# Refining a minibinder against a Streptomyces SCP domain protein

The target, an SCP domain-containing protein from Streptomyces, or possibly one domain of it: MTHQFLPDPWEDTWRPPVTGQQYRPQNRTVLIRLLNRERARQGCRPVRLDRTMTRAAQRHSDYMARAGVLSHAGPYTSGPGDRLTEEGYRWRRAAENLARSKPNAATALRLWKASPKHRAAMLTCAYRHAGVGVSSRRGQAWWTLVLAVPR

The starting minibinder, 93 residues long: DDDEVVLSPDERARLVAVAEAAARVRAGDRGAEARAVPVSASRSRDDDGNPYILFFSDVYVRSARGERRYSVFIYYYNNDGRRSLQVDAIPLQ

The predicted pose of the binder on its target:
């Protein structure tokens, strides 16, 4: 059981989505919720999924899947900061975690948790916003997680 | 934060109640005194573009065994009055 279900004080609310957000292996929202659970254990505030950062992250995942290369460098950018700036996101600090794995958000998060450098990025409490890219090719998912402090 | 939102008093009260209930359940004591200290509410969108509010509160639960602190996150959707919640309550100790 990955989540607790609680009484909803609003009588006319939806049932939790069982096939959309919770069970989609490549779902960005699922990744952010899992990330926020880990951050909470550290005492960090949750990060919010940001549309502009997600565009940058998605373009990079698409590039990596197409090129077959797991790299922070893109075709015309050297790292996540350049890609954020290119999309119009103003940042003071940024970090990026990349994974190639089975197309499952929990798998990507687990891989990052097992790596000290990637885990440290996830658990840096100063980050406020996140962008998530995911692109599938030949049974593999190419994940890009970008974390940032806005300027 | 540019995406921070000011909740109506009714919305805030309902989300506080949910956060306190969630923390009590996580603590294993539905009758415990629970006190939420809201931290933030911000706008976001899911994979399908549906807007939601991420509500974050600390909740302190007091029982005979002592006080415990939980971080509670509520992903609140309100689509034309059709509301839904996804709640995570995470112990900090």
């Amino acid at each position: 059981m990955t989540h607790q279900f609680l009484p909803d004080p609003w009588e006319d609310t939806w049932r939790p989505p069982v096939t959309g957000q919770q069970y989609r292996p490549q779902n960005r929202t699922v990744l952010i919720r899992l990330l926020n659970r880990e951050r909470a254990r550290q005492g960090c505030r949750p990060v919010r999924l940001d549309r502009t950062m997600t565009r940058a992250a998605q373009r990079h995942s698409d590039y990596m899947a197409r090129a077959g290369v797991l790299s922070h460098a893109g075709p015309y950018t050297s790292g996540p900061g350049d890609r954020l700036t290119e999309e119009g996101y103003r940042w003071r600090r940024a970090a990026e975690n990349l994974a190639r794995s089975k197309p499952n958000a929990a798998t990507a998060l687990r891989l990052w948790k097992a790596s000290p450098k990637h885990r440290a990025a996830m658990l840096t409490c100063a980050y406020r916003h996140a962008g998530v890219g995911v692109s599938s090719r030949r049974g593999q998912a190419w994940w890009t997680l970008v974390l940032a402090v806005p300027r | 934060d540019d995406d921070e939102v000011v909740l109506s008093p009714d919305e805030r009260a309902r989300l506080v109640a949910v956060a306190e209930a969630a923390a009590r359940v996580r603590a294993g004591d539905r009758g415990a005194e629970a006190r939420a200290v809201p931290v933030s509410a911000s706008r976001s969108r899911d994979d399908d573009g549906n807007p939601y509010i991420l509500f974050f509160s600390d909740v302190y639960v007091r029982s005979a065994r002592g006080e415990r602190r939980y971080s509670v996150f509520i992903y609140y959707y309100n689509n034309d009055g059709r509301r839904s919640l996804q709640v995570d309550a995470i112990p900090l100790q």

The site centered on a target helix bearing Arg33, Asn36, Arg37 and Ala40, and on the following loop through Pro46 and Arg48. The binder laid a four-stranded sheet against this arginine-rich surface and also reached the target's Trp10 and Trp14. All structures and outcomes here were computed, so each verdict reflects a predicted interface and not a measured affinity.

## The edges of the binder's sheet

The first step replaced Asp58 with Phe and Ser84 with Thr. Relative to the starting design, this made a better predicted binder. Asp58, on the second strand, had no steady partner, whereas Phe58 rested on the target's Gly43, where the absence of a side chain leaves backbone open to a flat ring. On the fourth strand, Ser84 had touched the target's Trp14, and Thr84 met Arg15 instead. The pose shifted, bringing the binder's Asp46 against the target's Thr29 and the binder's Ser71 against the target's Ala40, with a hydrogen bond to its backbone. This design became the running best.

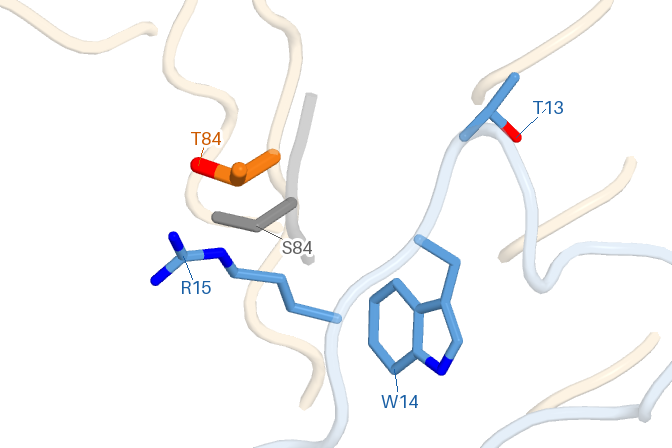
Ser84 to Thr near the target's Thr13, Trp14 and Arg15, with the old side chain in gray, the new one in orange and target residues in blue. Only one of the repeated predictions is pictured each time, with dashes for its possible hydrogen bonds; only those that persist from model to model count as bonds in the text.

The next step turned Thr84 back to Ser, and the predicted effect on binding was neutral. Ser84 gave up the contact with the target's Arg15, and in the shifted pose the binder's Leu85 left the target's Trp14. Since Phe58 held the gain without the threonine, it was probably the useful half of the first step. The running best kept Thr84.

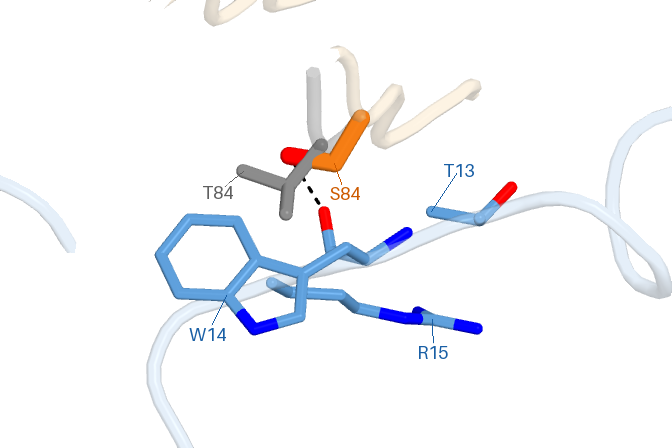
Thr84 to Ser beside the target's Thr13, Trp14 and Arg15.

Replacing Ala17 with Leu and Pro91 with Asp gave what was predicted to be a much worse binder. Position 17, in the first helix, had no steady target contact in either form, and position 91 only grazed the target's Arg41 before and after. Elsewhere, the binder's Phe58 and Ser71 lost their hold on the target's Gly43 and Ala40. The damage therefore seemed indirect and could not be assigned to either replacement. Both were dropped.

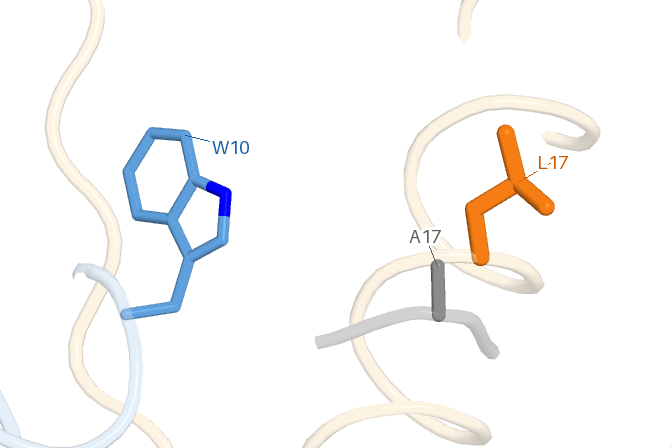
Ala17 to Leu, shown with the target's Trp10.

## The target's Pro46 loop and the arginines around it

In terms of predicted binding, Leu54 to Ile left the design on par with the running best. On the second strand, Leu54 had lain against the target's Pro46. Ile54 kept that contact and added Arg48, while the binder's Leu85 came away from the target's Trp14. Either aliphatic shape apparently suited the nonpolar proline ring, and Leu54 stayed.

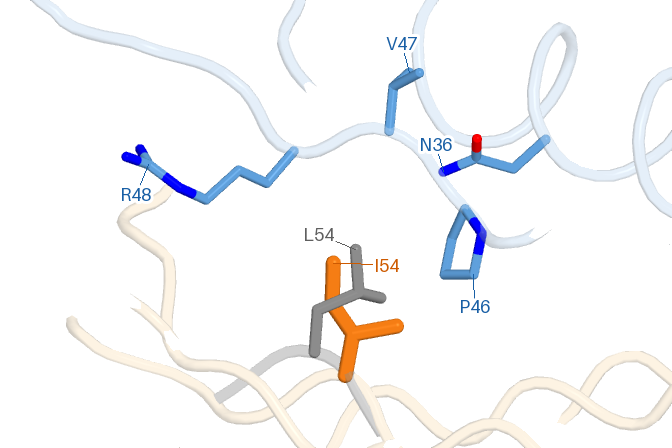
Leu54 to Ile near the target's Asn36, Pro46, Val47 and Arg48.

Pairing Leu54 to Ile with Phe56 to Ile was predicted to be strongly unfavorable. Phe56 had covered the target's Arg45 and Pro46, next to Leu54, and the variant could no longer be placed on the target with confidence. Because Ile54 alone had been tolerated, suspicion fell on position 56, where a short branched side chain may not cover what the ring did. The pair was discarded.

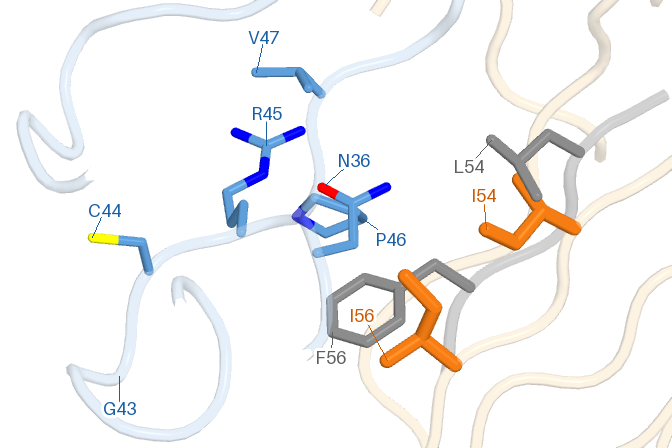
Phe56 to Ile and Leu54 to Ile, with the target's Asn36 and its loop from Gly43 to Val47.

Judged against the running best, Asp3 to Thr together with Asp88 to Pro greatly diminished predicted binding. Asp3, near the binder's N terminus, had formed a salt bridge with the target's Arg48 and a hydrogen bond with His129. Asp88, on the fourth strand, had paired with the target's Arg33 and Arg37. The variant had no reliable pose. Removing acids from so basic a surface was a plausible cause, but the two replacements could not be separated, and neither was kept.

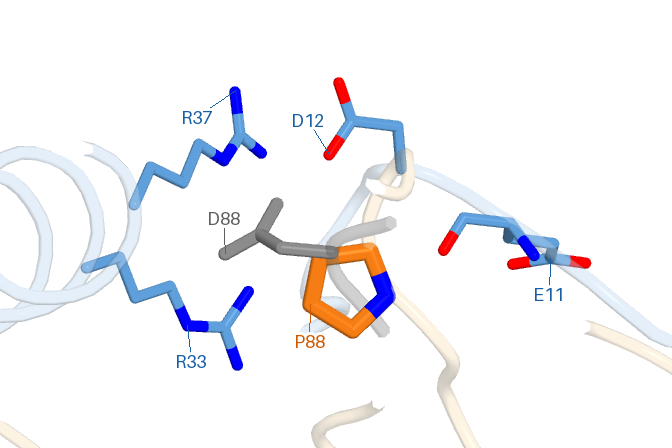
Asp88 to Pro near the target's Glu11, Asp12, Arg33 and Arg37.

Relative to the running best, Asp3 to Ser with Phe56 to Ile made a far poorer binder in the prediction. Again no trustworthy pose emerged. Serine could not reproduce the charge pairing of Asp3 with the target's Arg48, but Ile56 was the feature shared with the earlier collapse, which made the missing ring the likelier cause. The running best was unchanged.

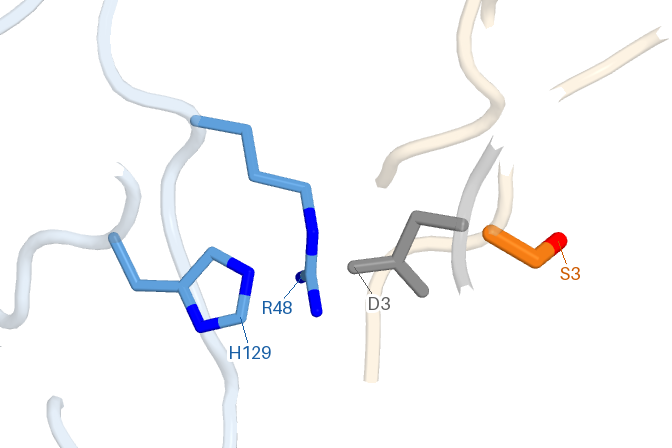
Asp3 to Ser near the target's Arg48 and His129, with the variant laid onto the earlier design's pose.

## The sheet against the target's helix and loop

The next step replaced Gln86 with Ile, and the predicted effect on binding was positive. Gln86, on the fourth strand, had touched the target's Arg33 and formed a hydrogen bond with it. Ile86 gave up the bond, stayed against Arg33 and reached the target's Pro16 and Pro17, although the binder's Ser44 lost contact with the target's Arg48. Proline rings and the stem of an arginine offer nonpolar surface, which may have suited a hydrocarbon side chain better than an amide. Ile86 joined the running best.

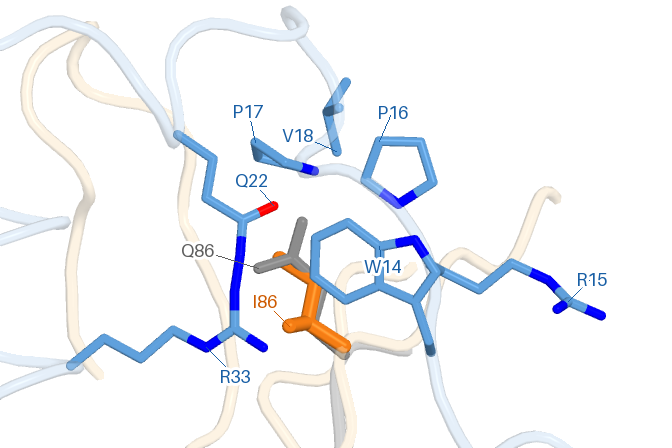
Gln86 to Ile among the target's Trp14, Arg15, Pro16, Pro17, Val18, Gln22 and Arg33.

Phe56 to Leu, made alone, yielded a much worse predicted binder. The ring had spanned the target's Cys44, Arg45 and Pro46, and with leucine the binder found no dependable placement. This isolated position 56 and suggested that hydrophobicity was not enough there, since the loop seemed to need the breadth of the ring. Phe56 was retained.

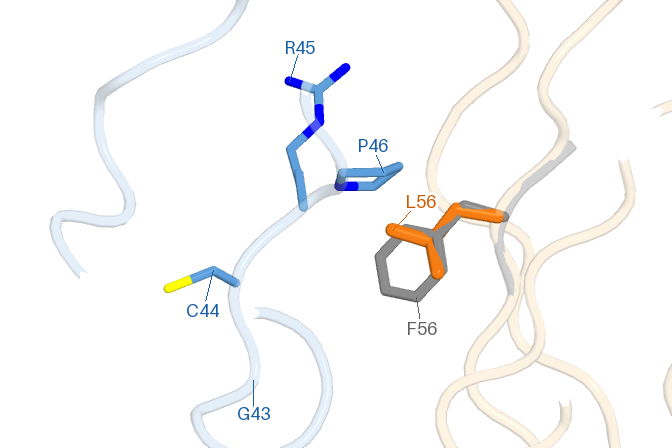
Phe56 to Leu against the target's Gly43, Cys44, Arg45 and Pro46.

In terms of predicted binding, Phe73 to Ile made the design far superior to the running best. This third-strand position faced the target's Asn36, Ala40 and Pro46, where the helix meets the loop, and both side chains touched the same partners. The pose shifted, however: the binder's Ser44 and Leu54 gained the target's Arg48, while the binder's Asp47 left the target's Asn27. The contacts alone did not explain so large a gain, though the smaller side chain may have let the sheet settle more comfortably. Ile73 was carried forward.

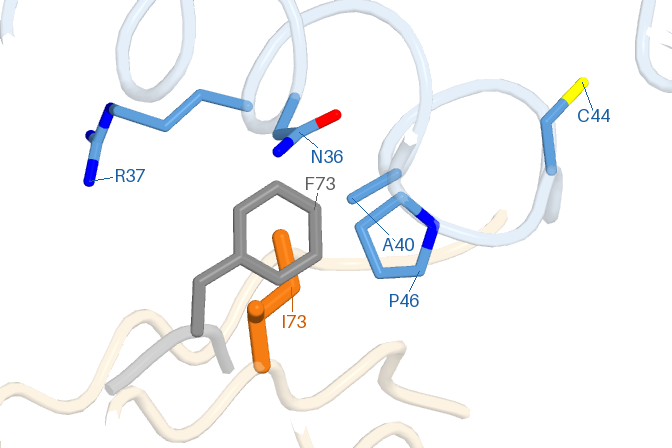
Phe73 to Ile near the target's Asn36, Arg37, Ala40, Cys44 and Pro46.

Phe56 to Leu, repeated with Ile73 in place, was predicted to be unfavorable. This time a pose survived, though it moved. Leu56 touched the target's Arg45 and Pro46 but missed Cys44, and the binder's Val39, Ile73 and Val87 lost the target's Arg45, Pro46 and Trp10, respectively. The improved background seemed to soften the loss of the ring without making up for it, so Phe56 stayed.

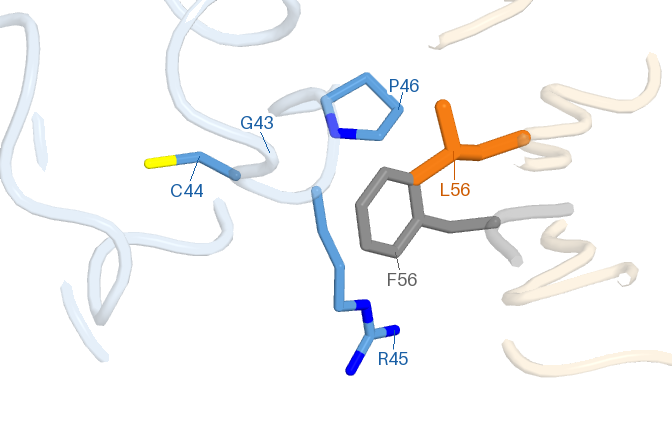
Phe56 to Leu in the Ile73 design, beside the target's Gly43, Cys44, Arg45 and Pro46.

Judged against the running best, Ile73 to Gln diminished predicted binding. Gln73 touched the target's Asn36 and bonded to its backbone but no longer reached Ala40 or Pro46. In the shifted pose, the binder's Ser44 gained a hydrogen bond to the backbone of the target's Leu49, and the binder's Leu85 met the target's Trp14. Meanwhile the binder's Val18 and Leu54 left the target's Trp10 and Arg48. New hydrogen bonds apparently did not repay the lost nonpolar packing, and Ile73 remained.

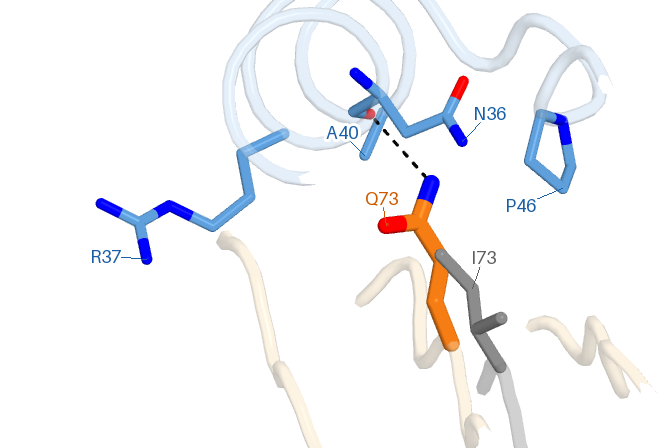
Ile73 to Gln near the target's Asn36, Arg37, Ala40 and Pro46.

## Around the target's Trp10 and Arg48

Relative to the running best, Leu85 to Ala made an equivalent predicted binder. Leu85, on the fourth strand, had rested on the target's Trp10, whereas Ala85 only brushed Trp14 and Arg15. The pose moved, and the binder's Val87 also left Trp10. Packing on this tryptophan thus seemed to contribute little. Leu85 was kept.

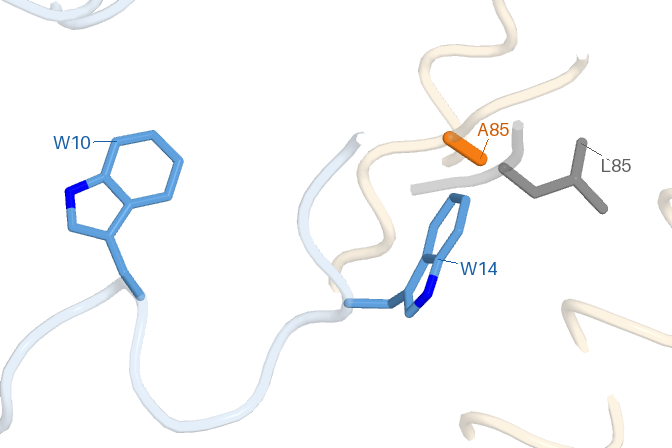
Leu85 to Ala beside the target's Trp10 and Trp14.

Another step combined Asp48 to Glu with Phe56 to Leu, and the predicted effect on binding was negative. The binder's Asp48, in a loop, had formed a salt bridge with the target's Arg24, but the longer Glu48 found no steady partner. Leu56 again missed the target's Cys44, and the shifted pose took the binder's Val87 off the target's Trp10. Leu56 alone had caused a similar setback, so the broken salt bridge could not be shown to matter. Neither replacement was adopted.

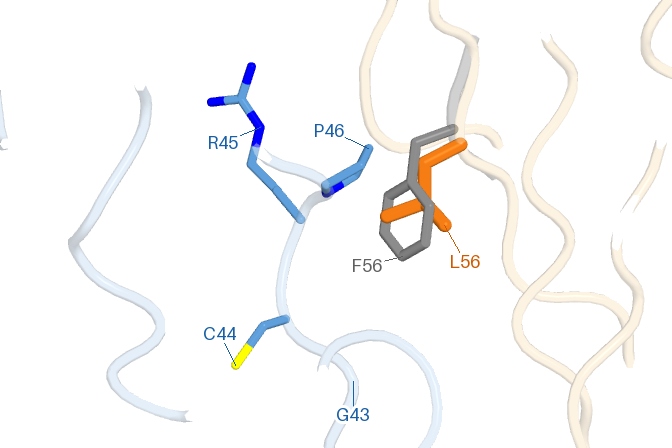
Phe56 to Leu, made alongside Asp48 to Glu, with the target's Gly43, Cys44, Arg45 and Pro46.

Leu54 to Glu produced a worse predicted binder. Leu54 had touched the target's Pro46 and Arg48, while Glu54 kept only Pro46 and formed no salt bridge with the arginine. As the pose shifted, the binder's Tyr77 gained a hydrogen bond to the target's Arg33, but the binder's Ile73, Tyr75 and Val87 lost their contacts with the target's Ala40, Asn36 and Trp10, respectively. A charge beside the proline probably disturbed a nonpolar patch, however basic its surroundings. Leu54 stayed.

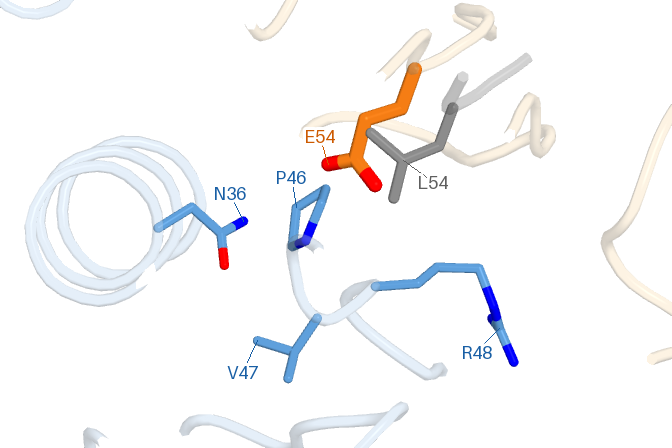
Leu54 to Glu near the target's Asn36, Pro46, Val47 and Arg48.

In terms of predicted binding, Asp3 to Glu left the design level with the running best. Glu3 made no steady contact, forfeiting the salt bridge to the target's Arg48, and the binder's Val18 and Val87 slid off the target's Trp10. That salt bridge was apparently dispensable here, which cast further doubt on position 3 as the cause of the earlier collapses. Asp3 was retained.

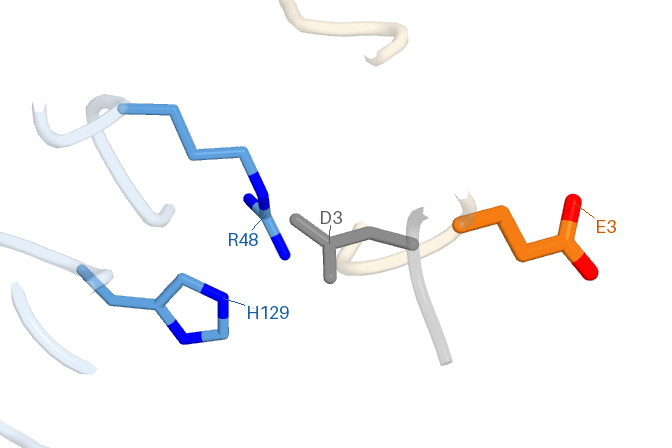
Asp3 to Glu beside the target's Arg48 and His129.

Ile86 to Pro was predicted to have no real effect. In the running best, Ile86 by now packed only against the target's Arg33, and Pro86 scarcely reached it. The earlier gain at this position may therefore have owed more to removing the polar glutamine than to any particular isoleucine contact. Ile86 remained.

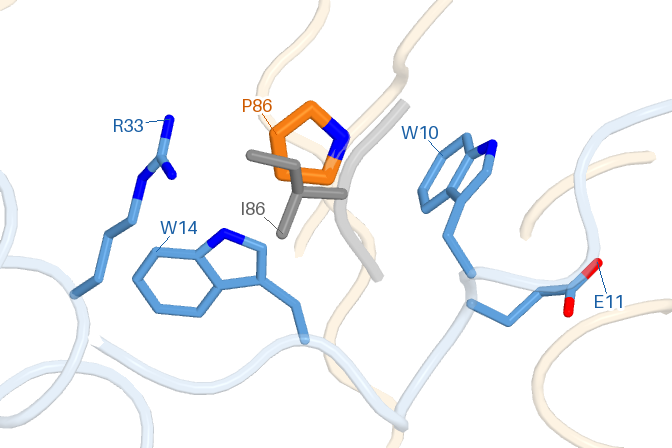
Ile86 to Pro near the target's Trp10, Glu11, Trp14 and Arg33.

Judged against the running best, Leu85 to Tyr brought no change in predicted binding. Tyr85 traded the target's Trp10 for packing and a hydrogen bond with Asp12, and its backbone bonded to that of the target's Thr13 and Arg15. In the shifted pose, the binder's Thr84 also touched those two residues, while the binder's Val87 left the target's Trp10. This target loop seemed to accept different arrangements without rewarding any of them, and Leu85 was kept.

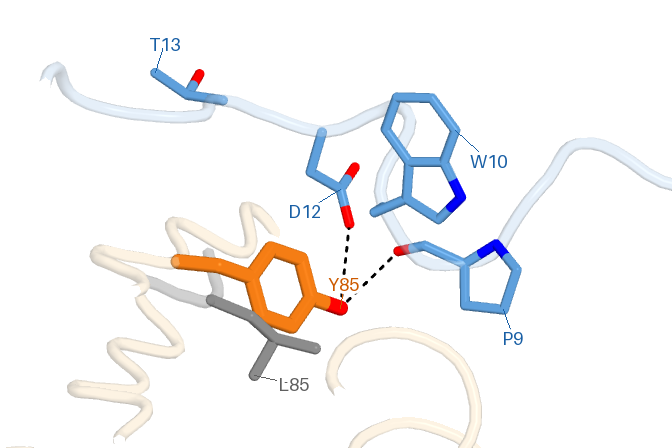
Leu85 to Tyr beside the target's Pro9, Trp10, Asp12 and Thr13.

## The whole interface

The overall best design carried Asp58 to Phe, Phe73 to Ile, Ser84 to Thr and Gln86 to Ile. It was predicted to bind far better than the starting design, with a confidently modelled interface.

Its sequence: DDDEVVLSPDERARLVAVAEAAARVRAGDRGAEARAVPVSASRSRDDDGNPYILFFSFVYVRSARGERRYSVIIYYYNNDGRRTLIVDAIPLQ

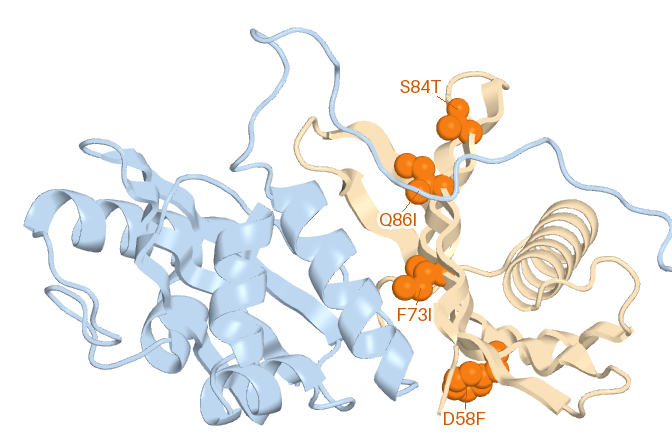
The final complex, with the target in pale blue, the binder in pale orange and the side chains that differ from the start as orange spheres.

## What the target wanted from a binder

The predictions favored nonpolar cover over the target's Ala40 and its loop from Gly43 to Pro46, with the right size at each binder position. Position 56 did best with the broad phenylalanine ring, position 73 with compact isoleucine, and position 54 with leucine or isoleucine. Phe58 on the target's Gly43 probably extended this patch, and position 86, by the target's Arg33, did better with a nonpolar residue than with glutamine.

Around that core, the binder's Asp3, Asp47, Asp48 and Asp88 met target arginines, although none was shown individually to be essential. Positions 84 and 85 tolerated every replacement tried, as did position 3 when it kept its charge. The predictions argued against shrinking Phe56, placing glutamine at 73 or glutamate at 54, and trading core packing for an extra hydrogen bond. They also warned against the paired changes at 17 and 91 and at 3 and 88, where the responsible replacement stayed unknown.